# Reading an Arginine-Studded Groove: Notes on a Minibinder Interface

The most distinctive residue of this site is an arginine on one of the target's helices, which the starting binder paired with two aspartates. Around it lay a greasy patch of leucines and a tyrosine, and further off a glycine-containing loop edged by more arginines. The target was the HTH arsR-type domain-containing protein from Euryarchaeota archaeon; domains of this family are typically DNA-binding transcriptional regulators. Every structure here, and every statement about binding, came from computation, not from the bench.

Target sequence: MASRTALDHPTRRRIHQRVLLLPGDHYRSITKALKLSEGAARHHLRILVRSRLLYEERVDGRLRYYPRGTPSAERLRKLFQKHWKYRSLRYRVLLAVRTLREARPATIASFLDVSRQLAAYHLSRLAATGKLRVVGGKYLPP

Starting binder, 65 residues: MKEFEKEFEEAKTQKEVEKLMEKVFLRIPEVVQMILEKGTKEEDKELDQLLELYTRLHIKYAELN

Backbone model:
């Protein structure tokens, strides 16, 4: 399956973008963050691996997913720690919406593993300061 | 961003694509921080372009080999 065709499916595009931002994420975290059934997630992840967009590796007893063609897993973890783990929640909420292209508060809460109330607070503050816009309960780029 | 687009077109090997992917990956956090601090239309446009380019770089890497 051609790599470009695999990303035409909206769900596979969301999974791919999450793994680009969170290299080494395991499938349960992906399913929780994107609110996918276990079967749907396995189906889409298998397609992404067969299309050579991701690779999977068993690490610490969990099957983890990495973008193919990125630096080694160790280098990615170091880069990610520098820019993601130590960044404010508001930063991570903004990046998540811009990566997903649109999101409801519950989606962001699941994606970042925070309470819905905390995600909604930061989303509302980002909208109030013009960093996002709101249409029908969804947060979007301005 | 013009410089990154030029490097994208000129990259012919997986190694060249990988080096550009790292540059783009490191630039994304800088732009997000600038948006949080000031938030101009130029920075919003740059972020969208960087995220799209990062995806295109991964596709190009996979297609080269």
């Amino acid at each position: 399956m051609a790599s470009r065709t695999a990303l035409d499916h909206p769900t596979r595009r969301r999974i791919h973008q999450r793994v680009l931002l969170l290299p080494g994420d395991h499938y349960r975290s992906i399913t929780k963050a994107l609110k996918l059934s276990e079967g749907a997630a396995r189906h889409h992840l298998r397609i992404l691996v067969r299309s050579r967009l991701l690779y999977e590796e068993r690490v610490d007893g969990r099957l983890r997913y990495y973008p193919r063609g990125t630096p080694s897993a160790e280098r990615l973890r170091k880069l990610f720690q520098k820019h993601w783990k130590y960044r404010s929640l508001r930063y991570r909420v903004l990046l998540a919406v811009r990566t997903l292209r649109e999101a409801r508060p519950a989606t962001i809460a699941s994606f970042l593993d925070v309470s819905r109330q905390l995600a909604a607070y930061h989303l509302s503050r980002l909208a109030a300061t013009g960093k996002l816009r709101v249409v029908g309960g969804k947060y979007l780029p301005p | 961003m013009k410089e990154f687009e030029k490097e994208f077109e000129e990259a012919k090997t997986q190694k060249e694509v990988e080096k550009l992917m790292e540059k783009v990956f490191l630039r994304i956090p800088e732009v997000v921080q600038m948006i949080l601090e000031k938030g101009t239309k130029e920075e919003d446009k740059e972020l969208d372009q960087l995220l799209e380019l990062y995806t295109r770089l991964h596709i190009k890497y996979a297609e080269l080999n």

The arginine is the target's Arg98. Asp44 and Asp48, on the binder's helix 3, both formed salt bridges with it. The binder's helix 2 supplied most of the hydrophobic contact, with Val32, Ile35 and Leu36 lying against the target's Tyr91, Leu94 and Leu95. Each mutant below was compared with the reference, meaning the best design so far.

## Arg98 and the Gly69 loop

The first mutant combined V32L, midway along helix 2, with L47Q on helix 3. In the reference, the binder's Val32 packed against the target's Tyr91 and Leu95, and its Leu47 lay on Arg98. If V32L and L47Q are tested together, they should come out far behind the reference, which stayed unchanged. The model gave no trustworthy placement for the mutant, so there were no new contacts to read, and the drop could not be assigned to either edit.

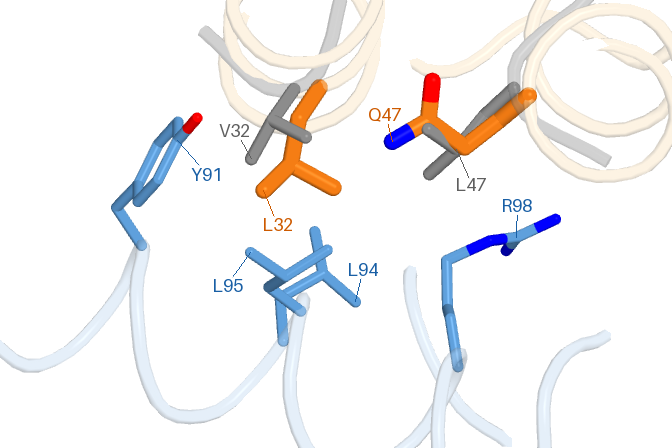
Close-up of V32L and L47Q near the target's Tyr91, Leu94, Leu95 and Arg98, with the old side chains in gray, the new ones in orange and the target's residues in blue. Dashes in these pictures mark polar contacts in a single prediction; the text counts only contacts that most of the models share.

The next mutant carried a single edit, M21Y, near the start of helix 2, where the binder's Met21 rested on the target's Gly69. The M21Y mutant should bind the target more avidly than the reference, and it became the new reference. Tyr21 now lay against the target's Thr70, Pro71 and Leu76, while the side chain of the binder's Tyr54 gained a hydrogen bond to the backbone of Leu20. The likely reason is size: a broad aromatic ring can cover more of this loop than methionine did.

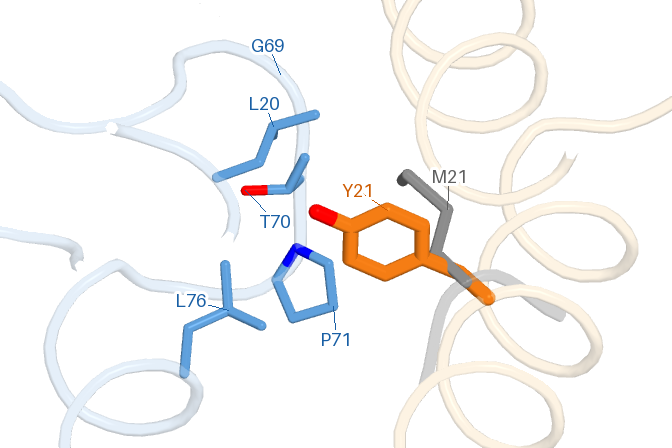
Close-up of M21Y with the target's Leu20, Gly69, Thr70, Pro71 and Leu76.

D44M and D48E were then made together at the start of helix 3. The binder's Asp44 formed a salt bridge and a backbone hydrogen bond with the target's Arg98 and also touched Pro142; Asp48 formed a second salt bridge with Arg98. Once D44M and D48E are adopted, the binder is predicted to hold the target far more loosely, so the reference stayed. No dependable pose emerged. Methionine cannot offer the negative charge that faced Arg98, which probably hurt, but D48E, which keeps its charge, was never tried separately.

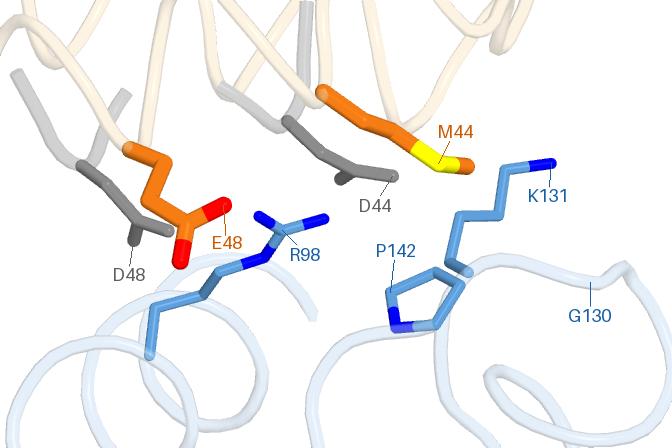
Close-up of D44M and D48E with the target's Arg98, Gly130, Lys131 and Pro142.

## The Tyr91 and Leu94 patch, and the end of helix 3

The following mutant paired E22D with L36Y, both on helix 2. The binder's Glu22 made a salt bridge with the target's Arg75, and its Leu36 packed against Arg90, Tyr91 and Leu94. If E22D and L36Y are tested together, they should come out far behind the reference, which was kept. Again the predicted complex was too uncertain to show new contacts. Aspartate is shorter than glutamate and tyrosine bulkier than leucine, but which change mattered remained open.

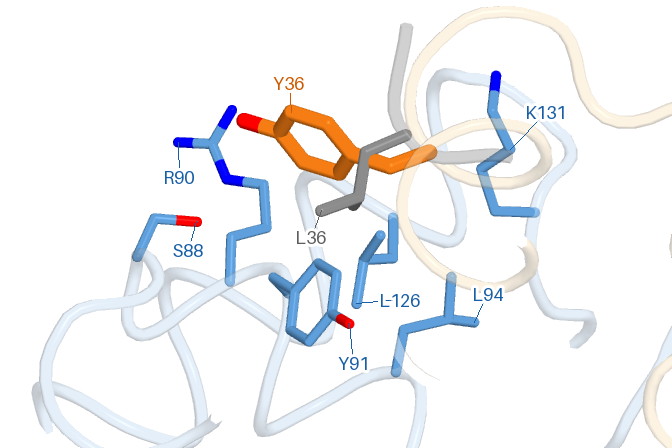
Close-up of L36Y with the target's Ser88, Arg90, Tyr91, Leu94, Leu126 and Lys131.

E22K came next, together with H58L on helix 3. Glu22 still paired with the target's Arg75. The binder's His58 hydrogen-bonded to His16, reached the backbones of Leu53 and Arg68 with its side chain, and packed on His16, Leu20, Leu53 and Pro67. The E22K and H58L mutant should bind the target less avidly than the reference, which did not change. Lys22 brought a positive charge close to Arg75, and Leu58 kept only the packing on Leu20 and Pro67. Repulsion between like charges and the lost hydrogen bonds are both plausible causes, and the pairing hides their shares.

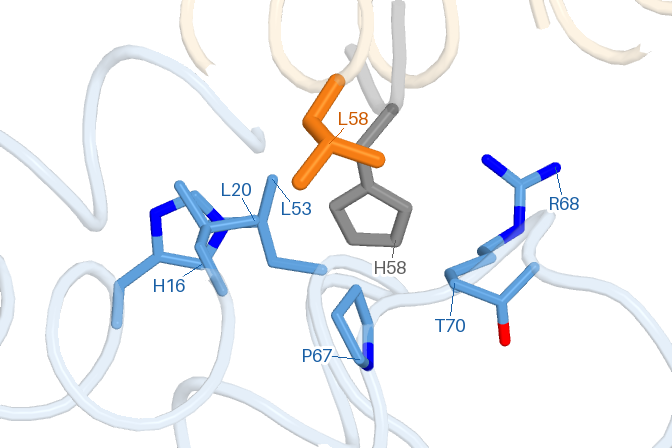
Close-up of H58L with the target's His16, Leu20, Leu53, Pro67, Arg68 and Thr70.

L36A was then combined with A62M, near the end of helix 3. The binder's Leu36 covered the target's Arg90, Tyr91 and Leu94, while Ala62 made only slight contact with Arg52. Once L36A and A62M are adopted, the binder is expected to grip the target far more loosely, and the reference stood. Ala36 now met Arg98 instead, and Met62 lay on Arg68. Leu26, Pro29 and Gln33 of the binder picked up packing on Leu79, Trp84 and Tyr91, respectively. However, the backbone hydrogen bonds from Ile35 and Lys38 to the target's Lys131 disappeared, as did Leu51's contact with Arg98. Alanine is probably too small to replace leucine at position 36, although A62M may have contributed.

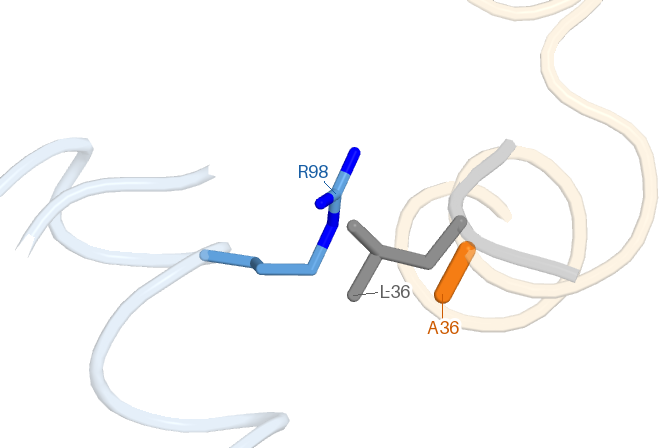
Close-up of L36A near the target's Arg98, with the old binder laid onto the new pose.

## Lys131, His16 and Ser3, with the leucines between

The next mutant joined K38E, at the end of helix 2, to H58S and A62S on helix 3. The binder's Lys38 held the target's Lys131 through a backbone hydrogen bond; His58 had the wide set of contacts described above, and Ala62 still had little to do. If these edits are tested together, they should come out ahead of the reference, and all were carried forward. Glu38 now made only light contact with Lys131. Ser58 kept the hydrogen bonds to His16 and to the backbone of Leu53, but gave up the packing. Ser62 gained a hydrogen bond to the target's Ser3 and packed on Arg52. Elsewhere, Glu22 gained contact with Leu79, and Glu18 lost Pro71. Small polar side chains seem to suit this end of the site, though the credit belongs to the set.

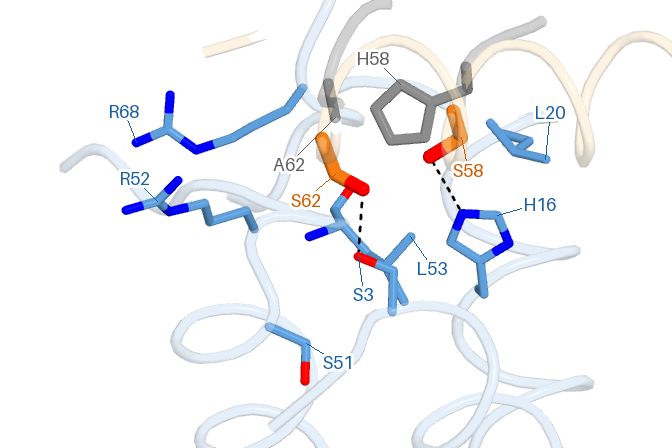
Close-up of H58S and A62S with the target's Ser3, His16, Leu20, Ser51, Arg52, Leu53 and Arg68.

Y21F and L36N followed, both on helix 2. In the reference, the binder's Tyr21 sat on the target's Gly69 and Thr70, and Leu36 on Tyr91 and Leu94. The Y21F and L36N mutant should bind the target far less avidly than the reference, which was retained. Phe21 touched only Gly69, and Asn36 made faint contact with Tyr86, Ser88 and Tyr91. The binder's Ile28 lost Leu95, and Ile35 lost its backbone hydrogen bond to Lys131. Polar asparagine is likely a poor match for Leu94, but Y21F came with it.

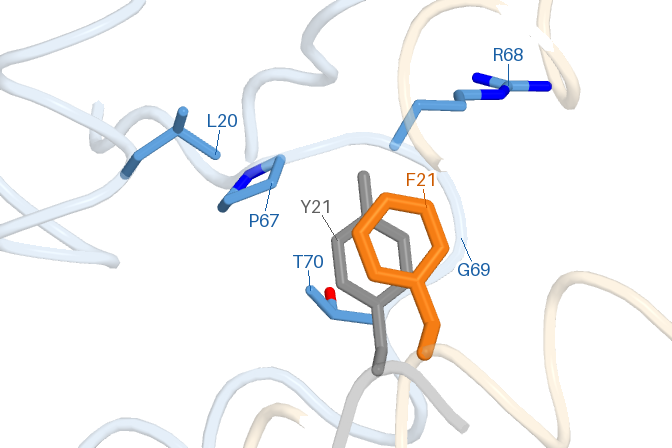
Close-up of Y21F with the target's Leu20, Pro67, Arg68, Gly69 and Thr70.

L36F was next, alongside Y61D on helix 3. The binder's Leu36 packed as before, and Tyr61 lay on the target's Arg68 and Gly69. Once L36F and Y61D are adopted, the binder is predicted to hold the target far more loosely, so neither was kept. Yet Phe36 packed on Arg90, Tyr91, Leu94 and Leu126, and Asp61 kept its neighbors while adding a salt bridge with Arg68. The binder's Leu51 also gained Leu95 and Asn65 gained Arg52, while Val32 lost Leu95. These contacts do not explain so large a fall.

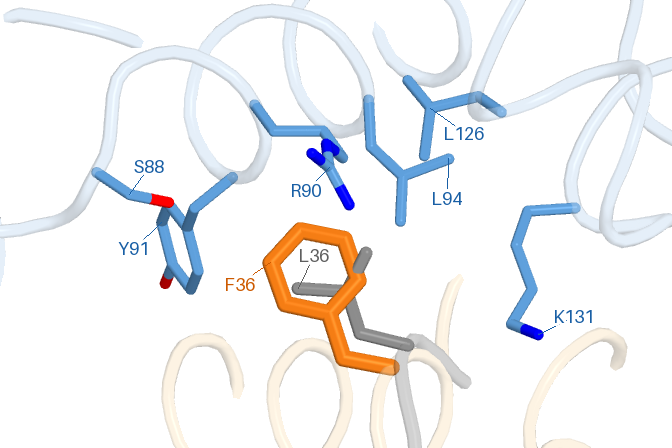
Close-up of L36F with the target's Ser88, Arg90, Tyr91, Leu94, Leu126 and Lys131.

L47F was tried alone, at the helix 3 position where the binder's Leu47 rested on the target's Arg98. If L47F is tested, it should come out far behind the reference, which remained in place. Phe47 touched both Leu95 and Arg98; Val32 gained Leu94, Leu36 gained Arg90, and Glu38 gained a backbone hydrogen bond to Lys131. In exchange, Ile28 lost Leu95, Leu51 lost Arg98, and Ser58 lost its bond to the backbone of Leu53. The larger ring may have crowded its neighbors, and here the drop belongs to one edit.

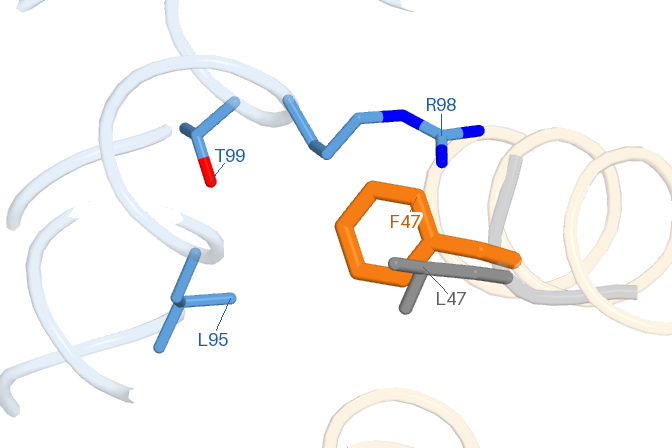
Close-up of L47F with the target's Leu95, Arg98 and Thr99.

## Arg87 and the helix 2 face

F4K, on helix 1, was joined with Q33D on helix 2. The binder's Phe4 had no lasting contact with the target, and Gln33 only grazed Arg87 and Tyr91. The F4K and Q33D mutant should bind the target more avidly than the reference, and it took over that role. Lys4 still touched nothing consistently, whereas Asp33 formed a salt bridge with Arg87. The binder's Leu51 gained Leu95 as Val32 lost it. The new pairing of opposite charges is the likeliest reason, though F4K was not separated from it.

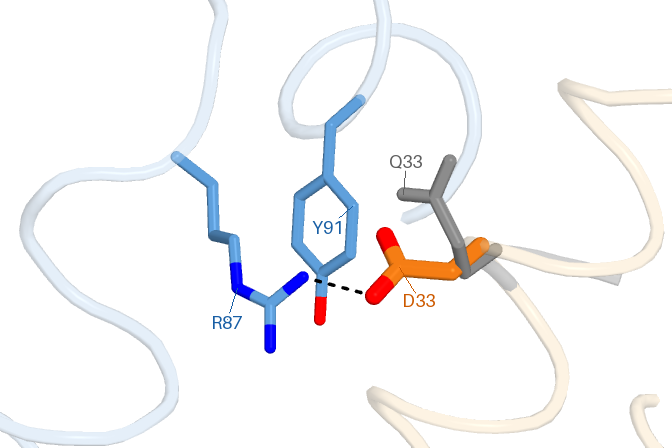
Close-up of Q33D with the target's Arg87 and Tyr91.

L26V and I35V trimmed two hydrophobic side chains on helix 2. The binder's Leu26 lay on the target's His83, and Ile35 on Leu94. Once L26V and I35V are adopted, the binder is predicted to hold the target more tightly, and both were carried forward. Val26 and Val35 kept those contacts, and Val35 added a backbone hydrogen bond to Lys131. Glu18 regained Pro71, Phe25 reached Pro23, and Leu36 gained a backbone hydrogen bond to Arg90; Tyr21 lost Pro67 and Ile28 lost Leu95. Valine is apparently large enough here, but the edits were not tested apart.

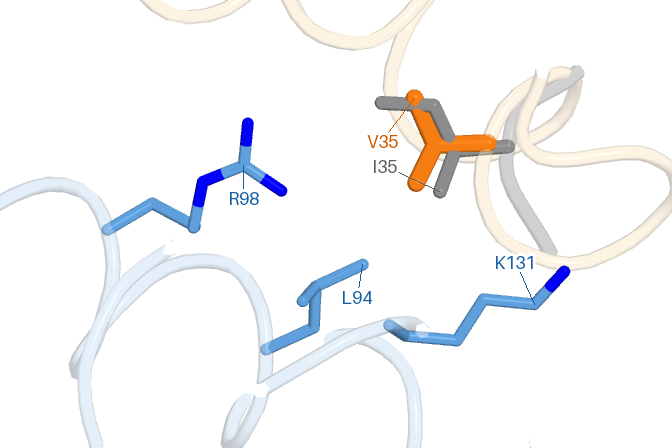
Close-up of I35V with the target's Leu94, Arg98 and Lys131.

## Around Trp84 and along helix 3

E18F, L51D and Y61F were made together. The binder's Glu18 touched the target's Thr70 and Pro71, Leu51 packed on Leu95 and Arg98, and Tyr61 on Arg68 and Gly69. If the three are tested together, they should come out far behind the reference, which held. No credible pose was found. A charged aspartate beside Leu95 is one possible cause, but the other edits cannot be excluded.

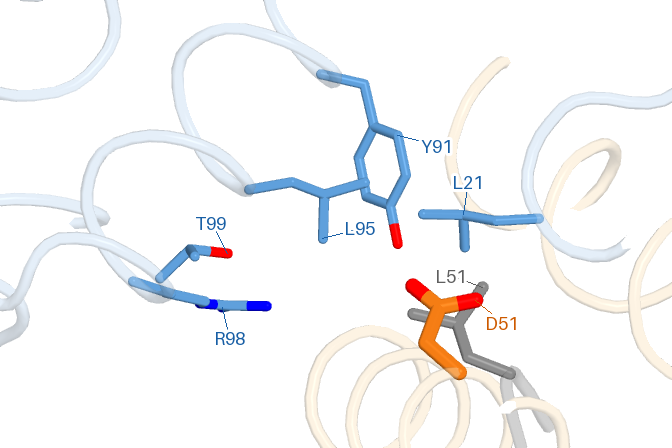
Close-up of L51D with the target's Leu21, Tyr91, Leu95, Arg98 and Thr99.

F25I was then paired with Y61F. The binder's Phe25 packed on the target's Pro23, Leu76, Leu79, Phe80 and Trp84 and made a backbone hydrogen bond to Trp84; Tyr61 was as before. The F25I and Y61F mutant should bind the target less avidly than the reference, which was kept. Ile25 retained only Leu79 and Phe80, while Phe61 kept both its neighbors. Glu18 lost Thr70 and Pro71, and Val26 lost His83. Isoleucine's smaller, non-aromatic side chain probably covers less here, though Y61F may share the blame.

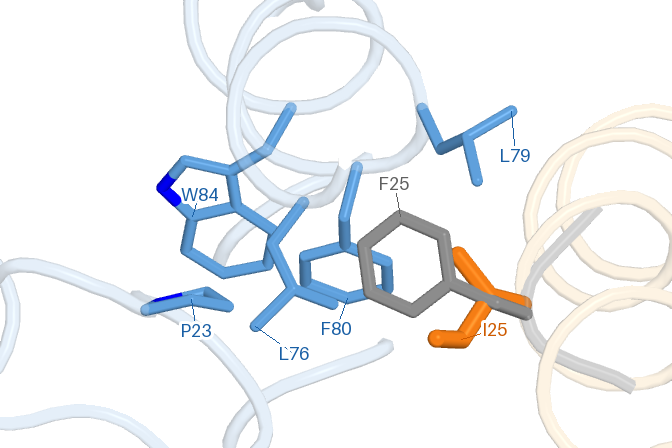
Close-up of F25I with the target's Pro23, Leu76, Leu79, Phe80 and Trp84.

D33Y and S62Q came together next. The binder's Asp33 was paired with the target's Arg87, and Ser62 hydrogen-bonded to Ser3 while packing on Arg52 and Leu53. Once D33Y and S62Q are adopted, the binder is expected to hold the target more loosely, and the reference stayed. Tyr33 only brushed Tyr91. Gln62 kept the bond to Ser3, packed on Ser3 and Arg52, and added a backbone hydrogen bond to Arg52. Leu36 lost its backbone bond to Arg90, and Ser58 its bond to His16. The missing charge pair with Arg87 is a reasonable suspect.

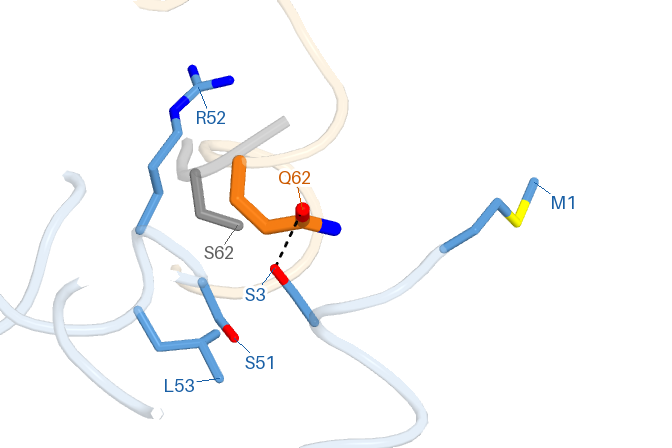
Close-up of S62Q with the target's Met1, Ser3, Ser51, Arg52 and Leu53.

P29Q on helix 2 was combined with T55V and S58I on helix 3. The binder's Pro29 packed on the target's His83, Trp84 and Tyr91; Thr55 lightly touched Leu7, His16 and Leu20; and Ser58 hydrogen-bonded to His16. If these edits are tested together, they should come out far behind the reference, which was left as it was. The whole binder shifted. Gln29 kept only Trp84, Val55 met Pro23, and Ile58 met Pro71. Tyr21 left Gly69 to pack on and hydrogen-bond with His83, Phe25 also gained His83, and Glu18 lost Thr70 and Pro71. Isoleucine cannot replace serine's hydrogen bond, but the shift cannot be pinned on one edit.

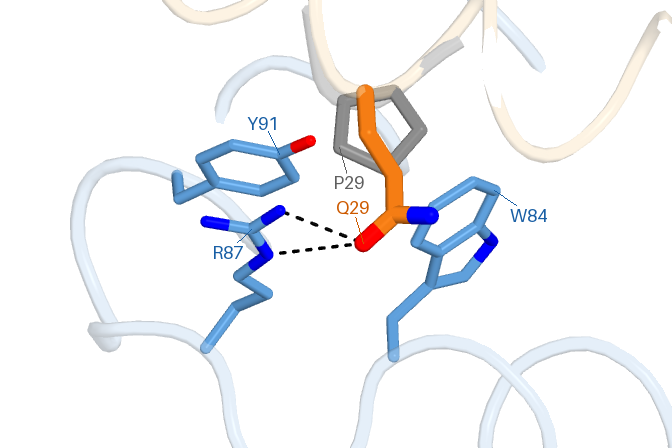
Close-up of P29Q with the target's Trp84, Arg87 and Tyr91, with the old binder laid onto the new pose.

The best design overall was therefore the mutant that added L26V and I35V to the earlier gains. It is predicted to bind far more tightly than the starting binder, and its modelled interface is confident.

Final binder: MKEKEKEFEEAKTQKEVEKLYEKVFVRIPEVVDMVLEEGTKEEDKELDQLLELYTRLSIKYSELN

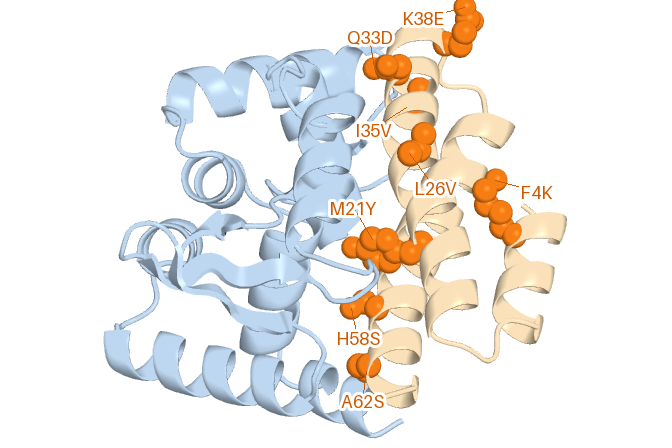
The whole final complex, with the target in pale blue, the binder in pale orange and the side chains that differ from the start as orange spheres.

## What this target wants from a binder

The predictions favor acidic side chains opposite the target's arginines: Asp44 and Asp48 at Arg98, Glu22 at Arg75 and Asp33 at Arg87. Replacements there never led to a better prediction, though each was tested with a companion edit.

Along helix 2, they favor a hydrophobic face. Leucine at position 36 outlasted alanine, asparagine, phenylalanine and tyrosine, always in combined mutants, so medium size and low polarity look like the safer choice. Valine served well at positions 26 and 35, and phenylalanine at 25 appears worth keeping near Trp84. Tyrosine at 21 has the clearest support, because M21Y was tested alone.

On helix 3, Leu47 is best left in place: phenylalanine alone was predicted to be much worse, even with added contact. Near His16 and Ser3, small polar serines at 58 and 62 are favored, while leucine or isoleucine at 58 appeared only in weaker-scoring predictions. What to avoid, then, is positive charge near the arginines, oversized or polar replacements in the leucine patch, and the assumption that a mutant with more contacts will also be predicted to bind more tightly.